Scientist: The target is Methyltransferase like 23: MYVWPCAVVLAQYLWFHRRCLPGKAILEIGAGVSLPGIVAAKCGAEVILSDSSELPHCLEICRKSCQMNDLPQVRVVGLTWGHVSQDLLALPSQDIILASDVFFEPEDFEDILTTVYFLMQKNPKAQLWSTYQVRRLTLCL

The starting nanobody, numbered sequentially along its chain, is: QVQLQESGGGLVQAGGSLRLSCAASGSTFRRAIAGWYRQAPGKQREFVAISTRKSSGAAGSVKGRFTISRDNAKNTVYLQMNSLEPEDTAVYYCNVLSLLGNYWGQGTQVTVSA

A model of the two together, with the target as the first chain:
Amino acid sequence: MYVWPCAVVLAQYLWFHRRCLPGKAILEIGAGVSLPGIVAAKCGAEVILSDSSELPHCLEICRKSCQMNDLPQVRVVGLTWGHVSQDLLALPSQDIILASDVFFEPEDFEDILTTVYFLMQKNPKAQLWSTYQVRRLTLCL
Amino acid sequence: QVQLQESGGGLVQAGGSLRLSCAASGSTFRRAIAGWYRQAPGKQREFVAISTRKSSGAAGSVKGRFTISRDNAKNTVYLQMNSLEPEDTAVYYCNVLSLLGNYWGQGTQVTVSA
Repeated sequence: MYVWPCAVVLAQYLWFHRRCLPGKAILEIGAGVSLPGIVAAKCGAEVILSDSSELPHCLEICRKSCQMNDLPQVRVVGLTWGHVSQDLLALPSQDIILASDVFFEPEDFEDILTTVYFLMQKNPKAQLWSTYQVRRLTLCL
Repeated sequence: QVQLQESGGGLVQAGGSLRLSCAASGSTFRRAIAGWYRQAPGKQREFVAISTRKSSGAAGSVKGRFTISRDNAKNTVYLQMNSLEPEDTAVYYCNVLSLLGNYWGQGTQVTVSA
């Protein structure tokens, strides 16, 4: 298993702001190893982890990471970016959306933003907390 | 500026069908999220259906009866409403969300009589 540097930075940011996290509804998209989401849950947030529904190995990694960290209550959901699924439509409102280094491949940007925009329609006060590894100056769509 | 105009509402008997249209001007639907919401008197506006670039879906209460579709060439999104029930009576609003902004139509009334 490999933990990306952006995930570590986002986890540190969550820890620094940990006093505002208890009771927050937080969704991590593209969770992978799920370090940011796990830190948020340890700080008292109500966390849902997500990764592509077409990558069952990634979803299983999320589940195992939760088990290893004594967080069996954390829900793991398959959410493919840009796709409208019943799981997406049924999600409760989220206060914070976590996105660690998901803006890597330009062809994914529209799909990521589509999913984020839909979630933010459910809660207009929702915030996106995202880390991005700068490789070249890239304009987001 | 994107301007949205809904049409196709009206009075229909229970079990009937209507097709709502929402035409956009000033921008293209191609990369936008388009959707339908509704608001009955005394209730909060609620989600009905959504269409993205790759996918579409509808709220559980209308799943199987309502279908969203779009025609990008005409910059128009549609809501086909079948097996209408009196509980579907509401003002229906078109919504378009893009990087340029979040736009709402003025609404079209749908009334379903018993």

Colleague: All structures and outcomes here are computed, with none measured by experiment.

Scientist: What does R31Y+N102P do, in the nanobody's CDR1 and CDR3?

Colleague: Predicted binding is improved, and this variant becomes the template. R31 gives up its salt bridge to target E110, and the tyrosine finds no steady partner. Position 102 trades a hydrogen bond to target Q121 for proline packing against target Y117. Proline often sits well on an aromatic ring, which may offset the losses, but the two mutations' effects cannot be separated.

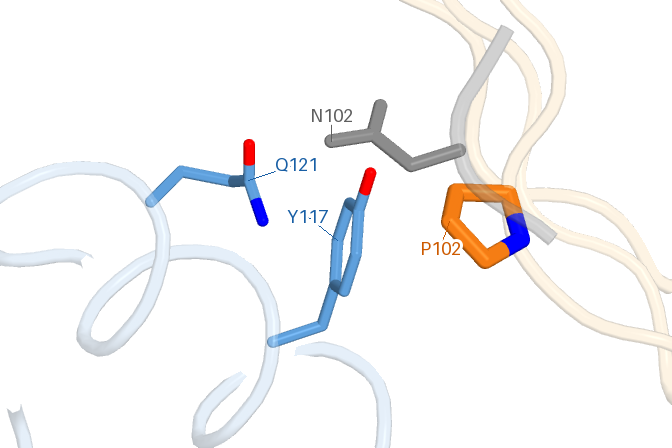
N102P beside target Y117 and Q121, with the old side chain gray, the new one orange and target residues blue. Throughout, dashed lines are the polar contacts of just the one model drawn; the discussion ignores those that don't recur across predictions.

Scientist: What about T52A+S56K, both in CDR2?

Colleague: It ranks far worse. In the template, T52 hydrogen-bonds to the backbone of target G82 and rests against target T114, while S56 only grazes target V84. The variant cannot be placed reliably on the target. Losing the threonine hydroxyl is a plausible cause, though the lysine may contribute.

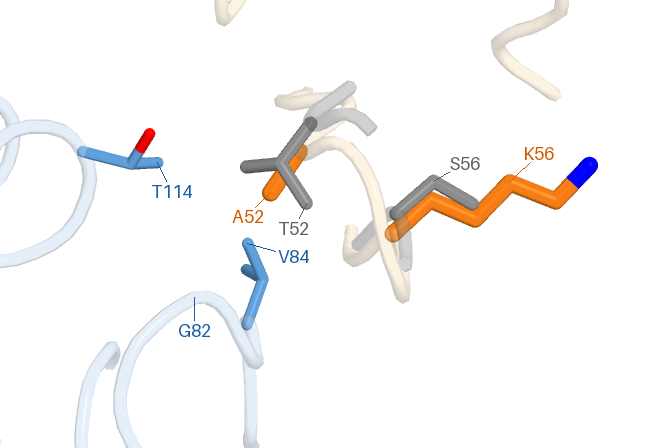
T52A+S56K with target G82, V84 and T114.

Scientist: And T52A+G57N, in the same loop?

Colleague: Computed binding goes down sharply, leaving no trustworthy model of the complex. G57 lies at the edge of target V84 and L89, where a side chain might crowd the loop. Since this variant also carries T52A, suspicion falls on that mutation, although it is not isolated.

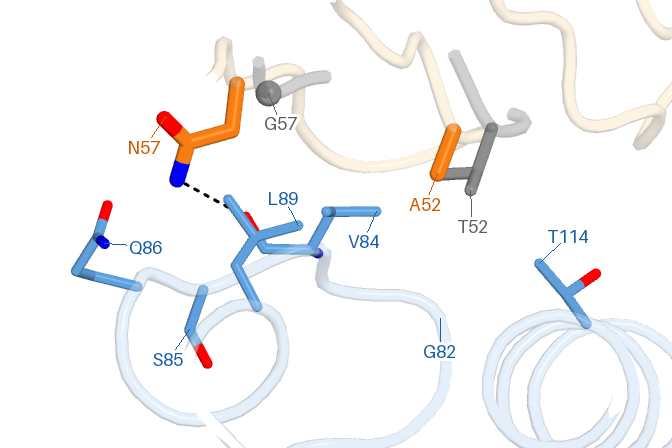
T52A+G57N with target G82, V84, Q86, L89 and T114.

Scientist: How does S55Y in CDR2 fare alone?

Colleague: It is expected to be a much weaker binder. S55 hydrogen-bonds to the backbone of target V84, and with tyrosine there is no dependable binding arrangement. A position so close to the target's main chain probably lacks room for a large ring.

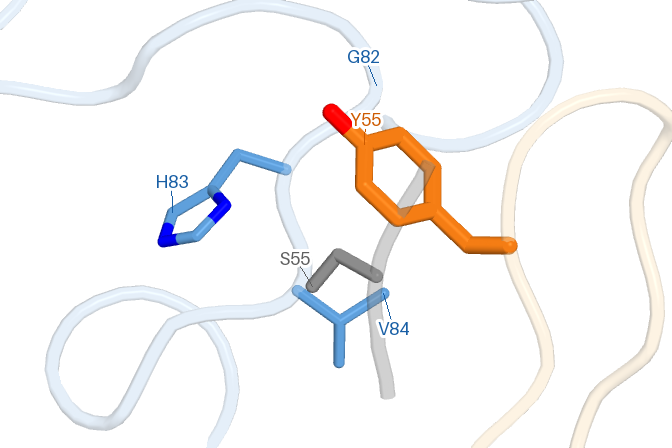
S55Y beside target G82, H83 and V84.

Scientist: What happens with Y31E+P102W, in CDR1 and CDR3?

Colleague: Predicted binding is greatly reduced. Y31 has no lasting contact to lose, but P102 lies against target Y117. Tryptophan may be too bulky there, and glutamate could be repelled by target E110. Both are guesses, since the variant's placement is uncertain.

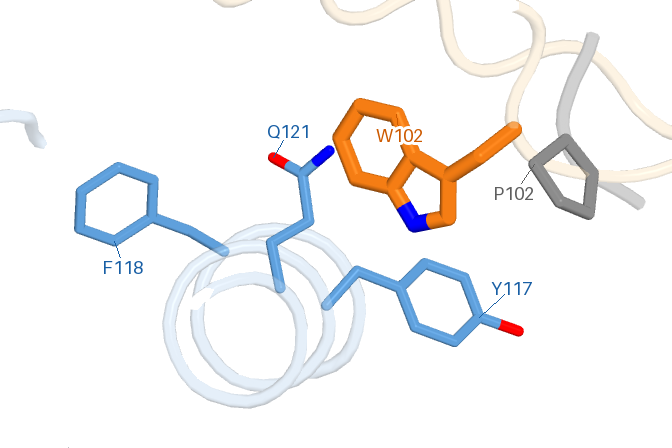
P102W with target Y117, F118 and Q121.

Scientist: What does S56M do in CDR2?

Colleague: The variant ranks worse. Serine and methionine both merely brush target V84, so the longer, hydrophobic side chain gains no real packing. The contacts do not explain the decline.

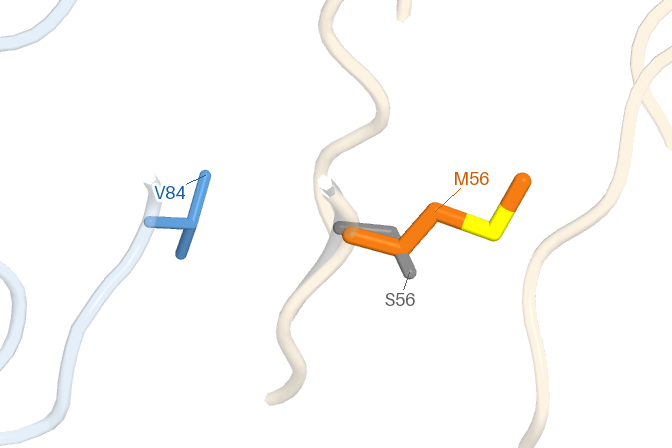
S56M near target V84.

Scientist: And K54R, also in CDR2?

Colleague: Computed binding goes up, and R54 joins the template. Lysine already lies against target H83 and D111 and forms a salt bridge with D111. Arginine keeps all of that and also reaches target G82, while the neighboring binder residue R53 gains a hydrogen bond to the backbone of target E107. The broad, flat guanidinium group seems to fit more fully between the target's loop and helix while preserving the charge.

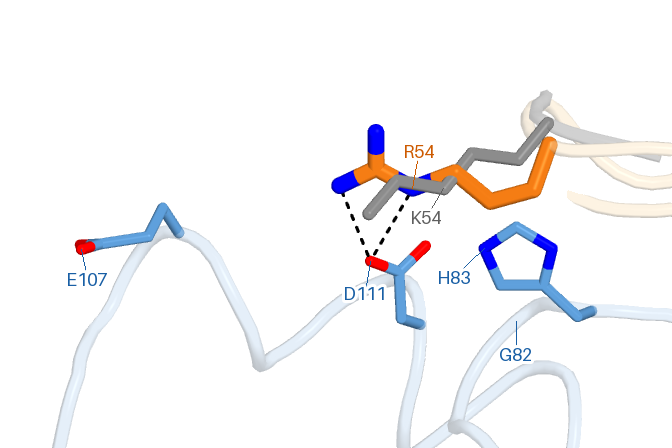
K54R with target G82, H83, E107 and D111.

Scientist: What comes of Y31R+I33G in CDR1?

Colleague: This is expected to be a stronger binder, and both mutations are carried forward. The restored R31 packs and forms a salt bridge with target E110, and hydrogen-bonds to the backbone of target E107. G33 surrenders isoleucine's packing against target T114 and Y117, keeping only a faint touch on T114.

Elsewhere, binder T52 gains contact with target T114, binder L97 meets target F118, and binder N95 moves its hydrogen bond from target Y117 to Q121. Binder A32 and R53 stop packing against target E110. Arginine suits this acidic patch, and glycine may let the neighbors settle differently, but neither can take sole credit.

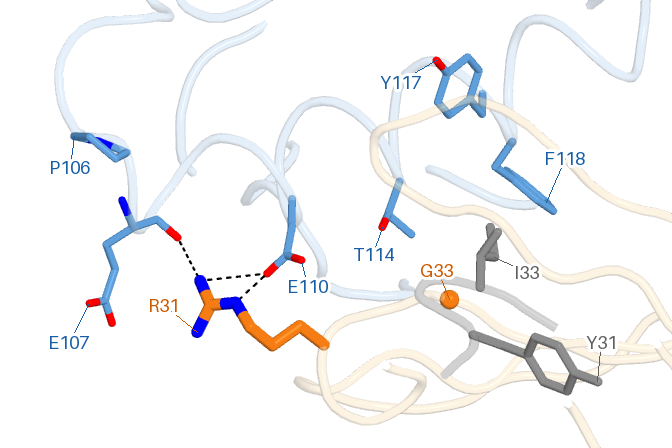
Y31R+I33G with target E107, E110, T114, Y117 and F118.

Scientist: How about N95P+L99F in CDR3?

Colleague: It ranks far below the template. Proline lacks asparagine's amide side chain, and the hydrogen bond to target Q121 disappears. F99 sits against target L113, whereas leucine meets target F109 and E110. Binder L97 and W104 also lose their packing with target F118 and Q121, respectively, suggesting a wider disturbance, perhaps from proline's constrained backbone at the base of the loop.

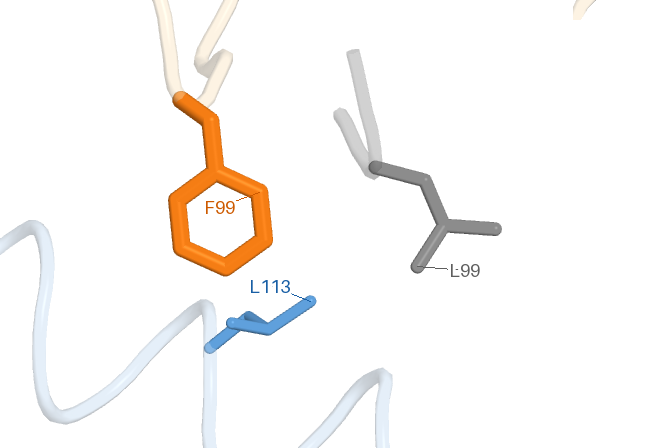
L99F near target L113, with the old binder overlaid on the new pose.

Scientist: What about R31N+I50F, in CDR1 and CDR2?

Colleague: Predicted binding is reduced. N31 still touches target E110 and hydrogen-bonds to it, but loses the salt bridge and the bond to the target's E107 backbone. F50 keeps isoleucine's contacts with target V84 and F118 and adds T114. Either that extra packing fails to repay the loss of arginine, or the ring itself fits poorly.

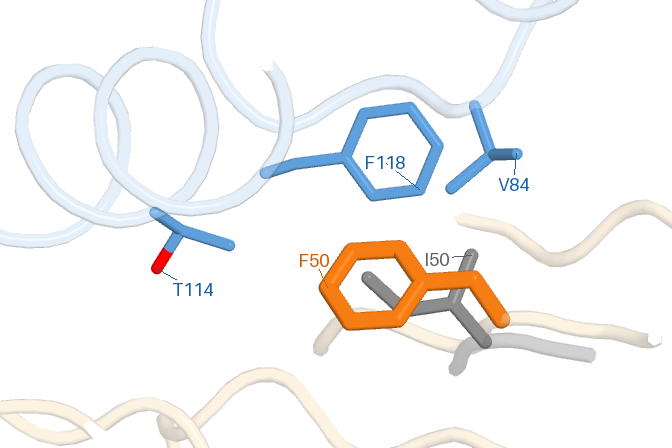
I50F with target V84, T114 and F118.

Scientist: And R31L+N95S, in CDR1 and CDR3?

Colleague: Computed binding goes down. Leucine hardly reaches target E110 and cannot reproduce arginine's polar bonds. S95 hydrogen-bonds to target Y117 in place of Q121, and binder L97 shifts from target F118 to T114. A hydrophobic residue seems a poor match for the acidic patch, though the CDR3 rearrangement could matter too.

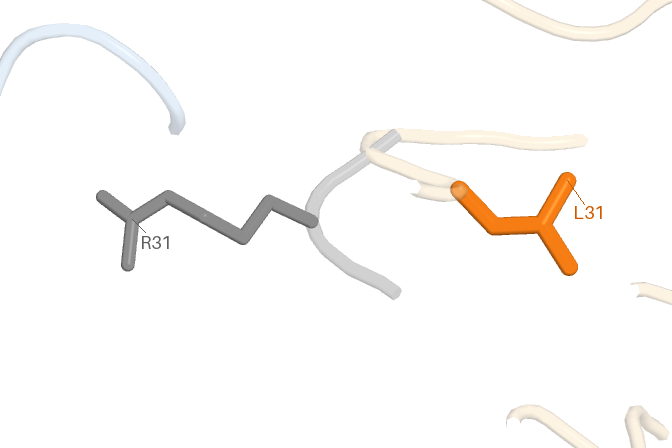
R31L, with the old binder overlaid on the new pose and no target residue near enough to draw.

Scientist: What does A58Y+L99I do, in CDR2 and CDR3?

Colleague: Predicted binding is essentially unchanged. Position 58 only skims target L89, whether alanine or tyrosine. I99 stays against target E110 and exchanges target F109 for L113, apparently an even trade of hydrophobic partners. The template stays as it is.

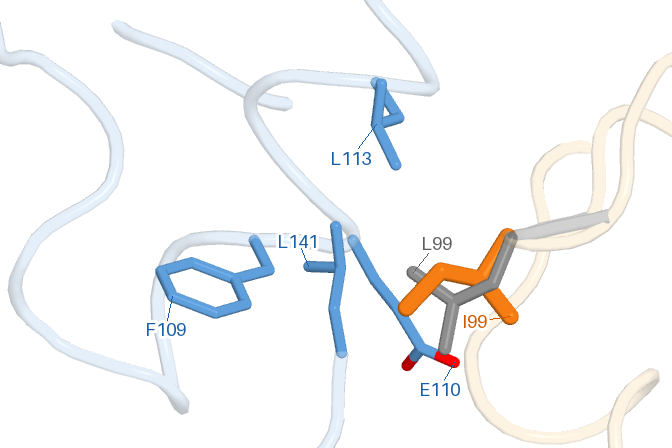
L99I with target F109, E110, L113 and L141.

Scientist: And S56N+L99N, in those same loops?

Colleague: It ranks about the same and is not adopted. N56, like serine, has only a glancing contact with target V84. N99 gives up packing against target F109 and E110 and just brushes L113 and Y117. This suggests that leucine's contacts contribute little, even though it sits in the interface.

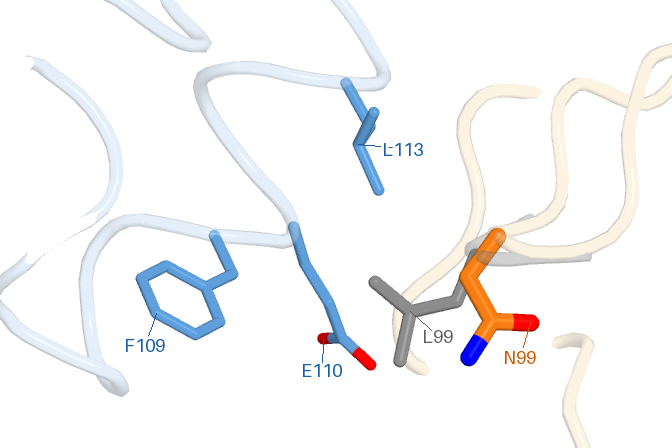
L99N with target F109, E110 and L113.

Scientist: How does G33S+T52V turn out, in CDR1 and CDR2?

Colleague: A far weaker binder is expected. S33 remains marginal to target T114. Valine resembles threonine in shape but has no hydroxyl, so position 52 loses its hydrogen bond to target G82 and moves its packing from target G82 and T114 to V84. Binder R53 loses its bond to target E107, and binder R54 its contacts with target G82 and H83. The hydroxyl may therefore position this whole stretch of CDR2, although an effect of S33 cannot be excluded.

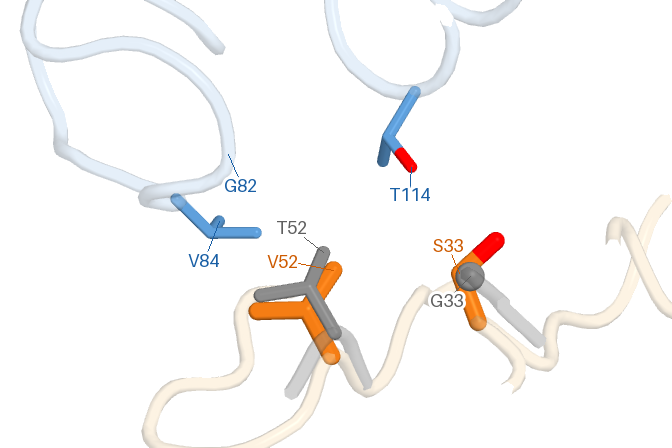
G33S+T52V with target G82, V84 and T114.

Scientist: What about R53H+R54K in CDR2?

Colleague: Computed binding holds about level, and the template keeps both arginines. H53 packs and hydrogen-bonds with target D111, replacing arginine's salt bridge there and its bond to the target's E107 backbone. K54 retains its own salt bridge to target D111, loses target H83 and gains a hydrogen bond to the backbone of target W81. Binder R31 also loses its salt bridge to target E110. The new bonds appear to balance the losses.

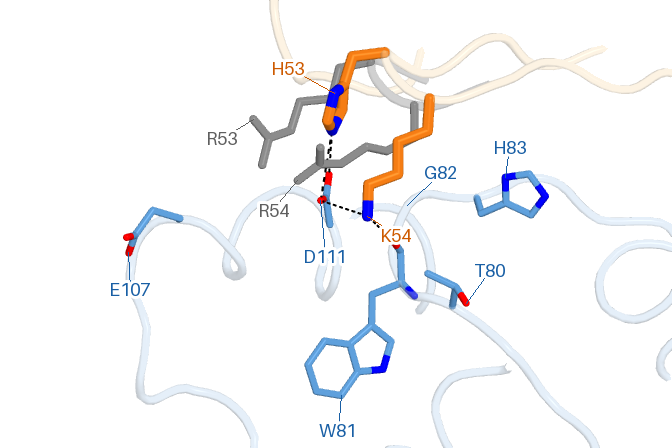
R53H+R54K with target W81, G82, H83, E107 and D111.

Scientist: What happens with S55D+G101F, in CDR2 and CDR3?

Colleague: That variant ranks worse. D55 keeps the bond to the target's V84 backbone and adds packing and a hydrogen bond with target H83. F101 finds no stable partner, whereas glycine lightly touches target Y117. The cost may lie elsewhere: binder R31 loses its salt bridge to target E110, binder N95 its bond to target Q121, and binder L97 its contact with target F118. A local gain need not improve the whole interface.

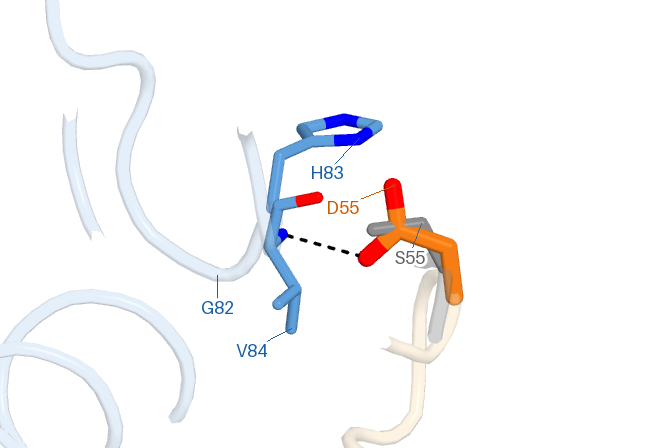
S55D beside target G82, H83 and V84.

Scientist: And T52K+G101F, in the same two loops?

Colleague: Predicted binding falls steeply. No reliable complex emerges, so the new contacts are unknown. A long, charged lysine probably cannot take threonine's place between target G82 and T114, and F101 may add a penalty near target Y117.

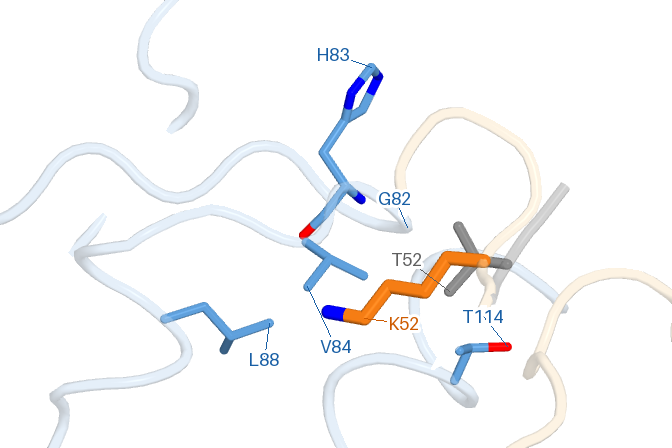
T52K with target G82, H83, V84 and T114, the variant overlaid on the template's pose.

Scientist: What does T52H+G101L do at those positions?

Colleague: It ranks much worse. Histidine still lies against target G82 and T114, but hydrogen-bonds to target D111 instead of the G82 backbone. L101 makes no persistent contact. The nanobody shifts, and although its framework R45 gains a bond to target Q121, its R53 loses the bond to target E107, and its R31 and R54 lose packing with target E110 and G82, respectively. The larger ring plausibly pushes CDR2 out of register.

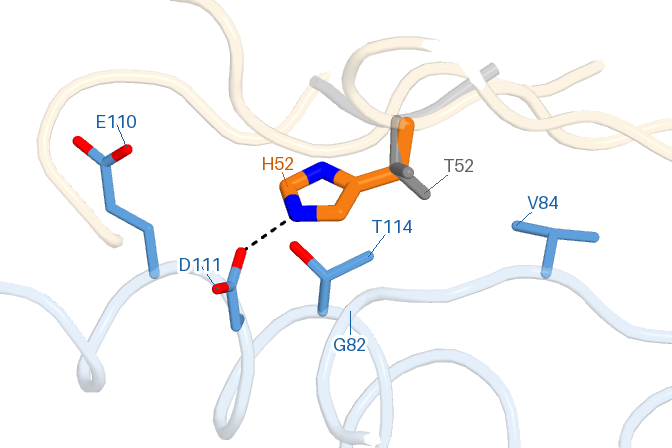
T52H with target G82, V84, E110, D111 and T114.

Scientist: Which design is best overall?

Colleague: The template carrying I33G+K54R+N102P, with the original arginine back at position 31. It ranks far better than the start, and its predicted interface is moderately confident. Its sequence is: QVQLQESGGGLVQAGGSLRLSCAASGSTFRRAGAGWYRQAPGKQREFVAISTRRSSGAAGSVKGRFTISRDNAKNTVYLQMNSLEPEDTAVYYCNVLSLLGPYWGQGTQVTVSA

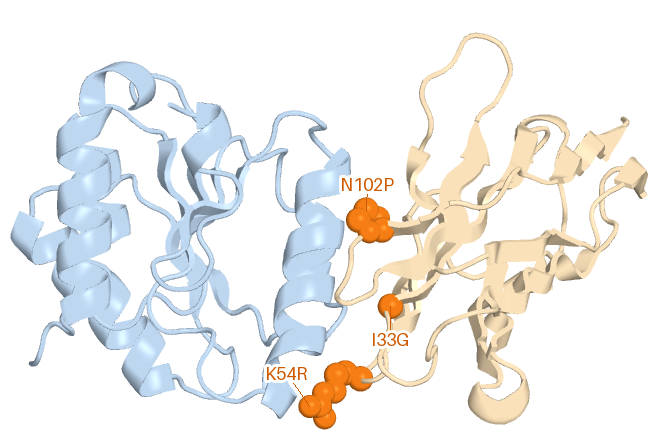
The whole final complex, with the target pale blue, the binder pale orange and side chains that differ from the start as orange spheres.

Scientist: So what does this target want from a binder?

Colleague: Along the target's G82 to V84 loop, the predictions favor small side chains that hydrogen-bond to the backbone, namely binder T52 and S55. Every variant replacing T52 ranks far worse, though each carries a second mutation.

At the target's acidic E107, E110 and D111, they favor positive, hydrogen-bonding side chains at binder positions 31, 53 and 54. The clearest evidence is for arginine at 54, although histidine at 53 with lysine at 54 does about as well.

Farther along the helix, binder L97 and P102 supply nonpolar packing against target Y117, and binder F47, I50 and L97 cover target F118. Binder Y37 and N95 hydrogen-bond to target Q121, with binder W104 alongside. These roles rest on modelled contacts and paired mutations, as does the case for glycine at binder position 33.

The predictions argue against replacing T52, putting a large ring at 55 or methionine at 56, and, less certainly, against proline at 95, tryptophan at 102 or bulk at 101. Binder positions 58 and 99 appear to tolerate some change, with no predicted gain.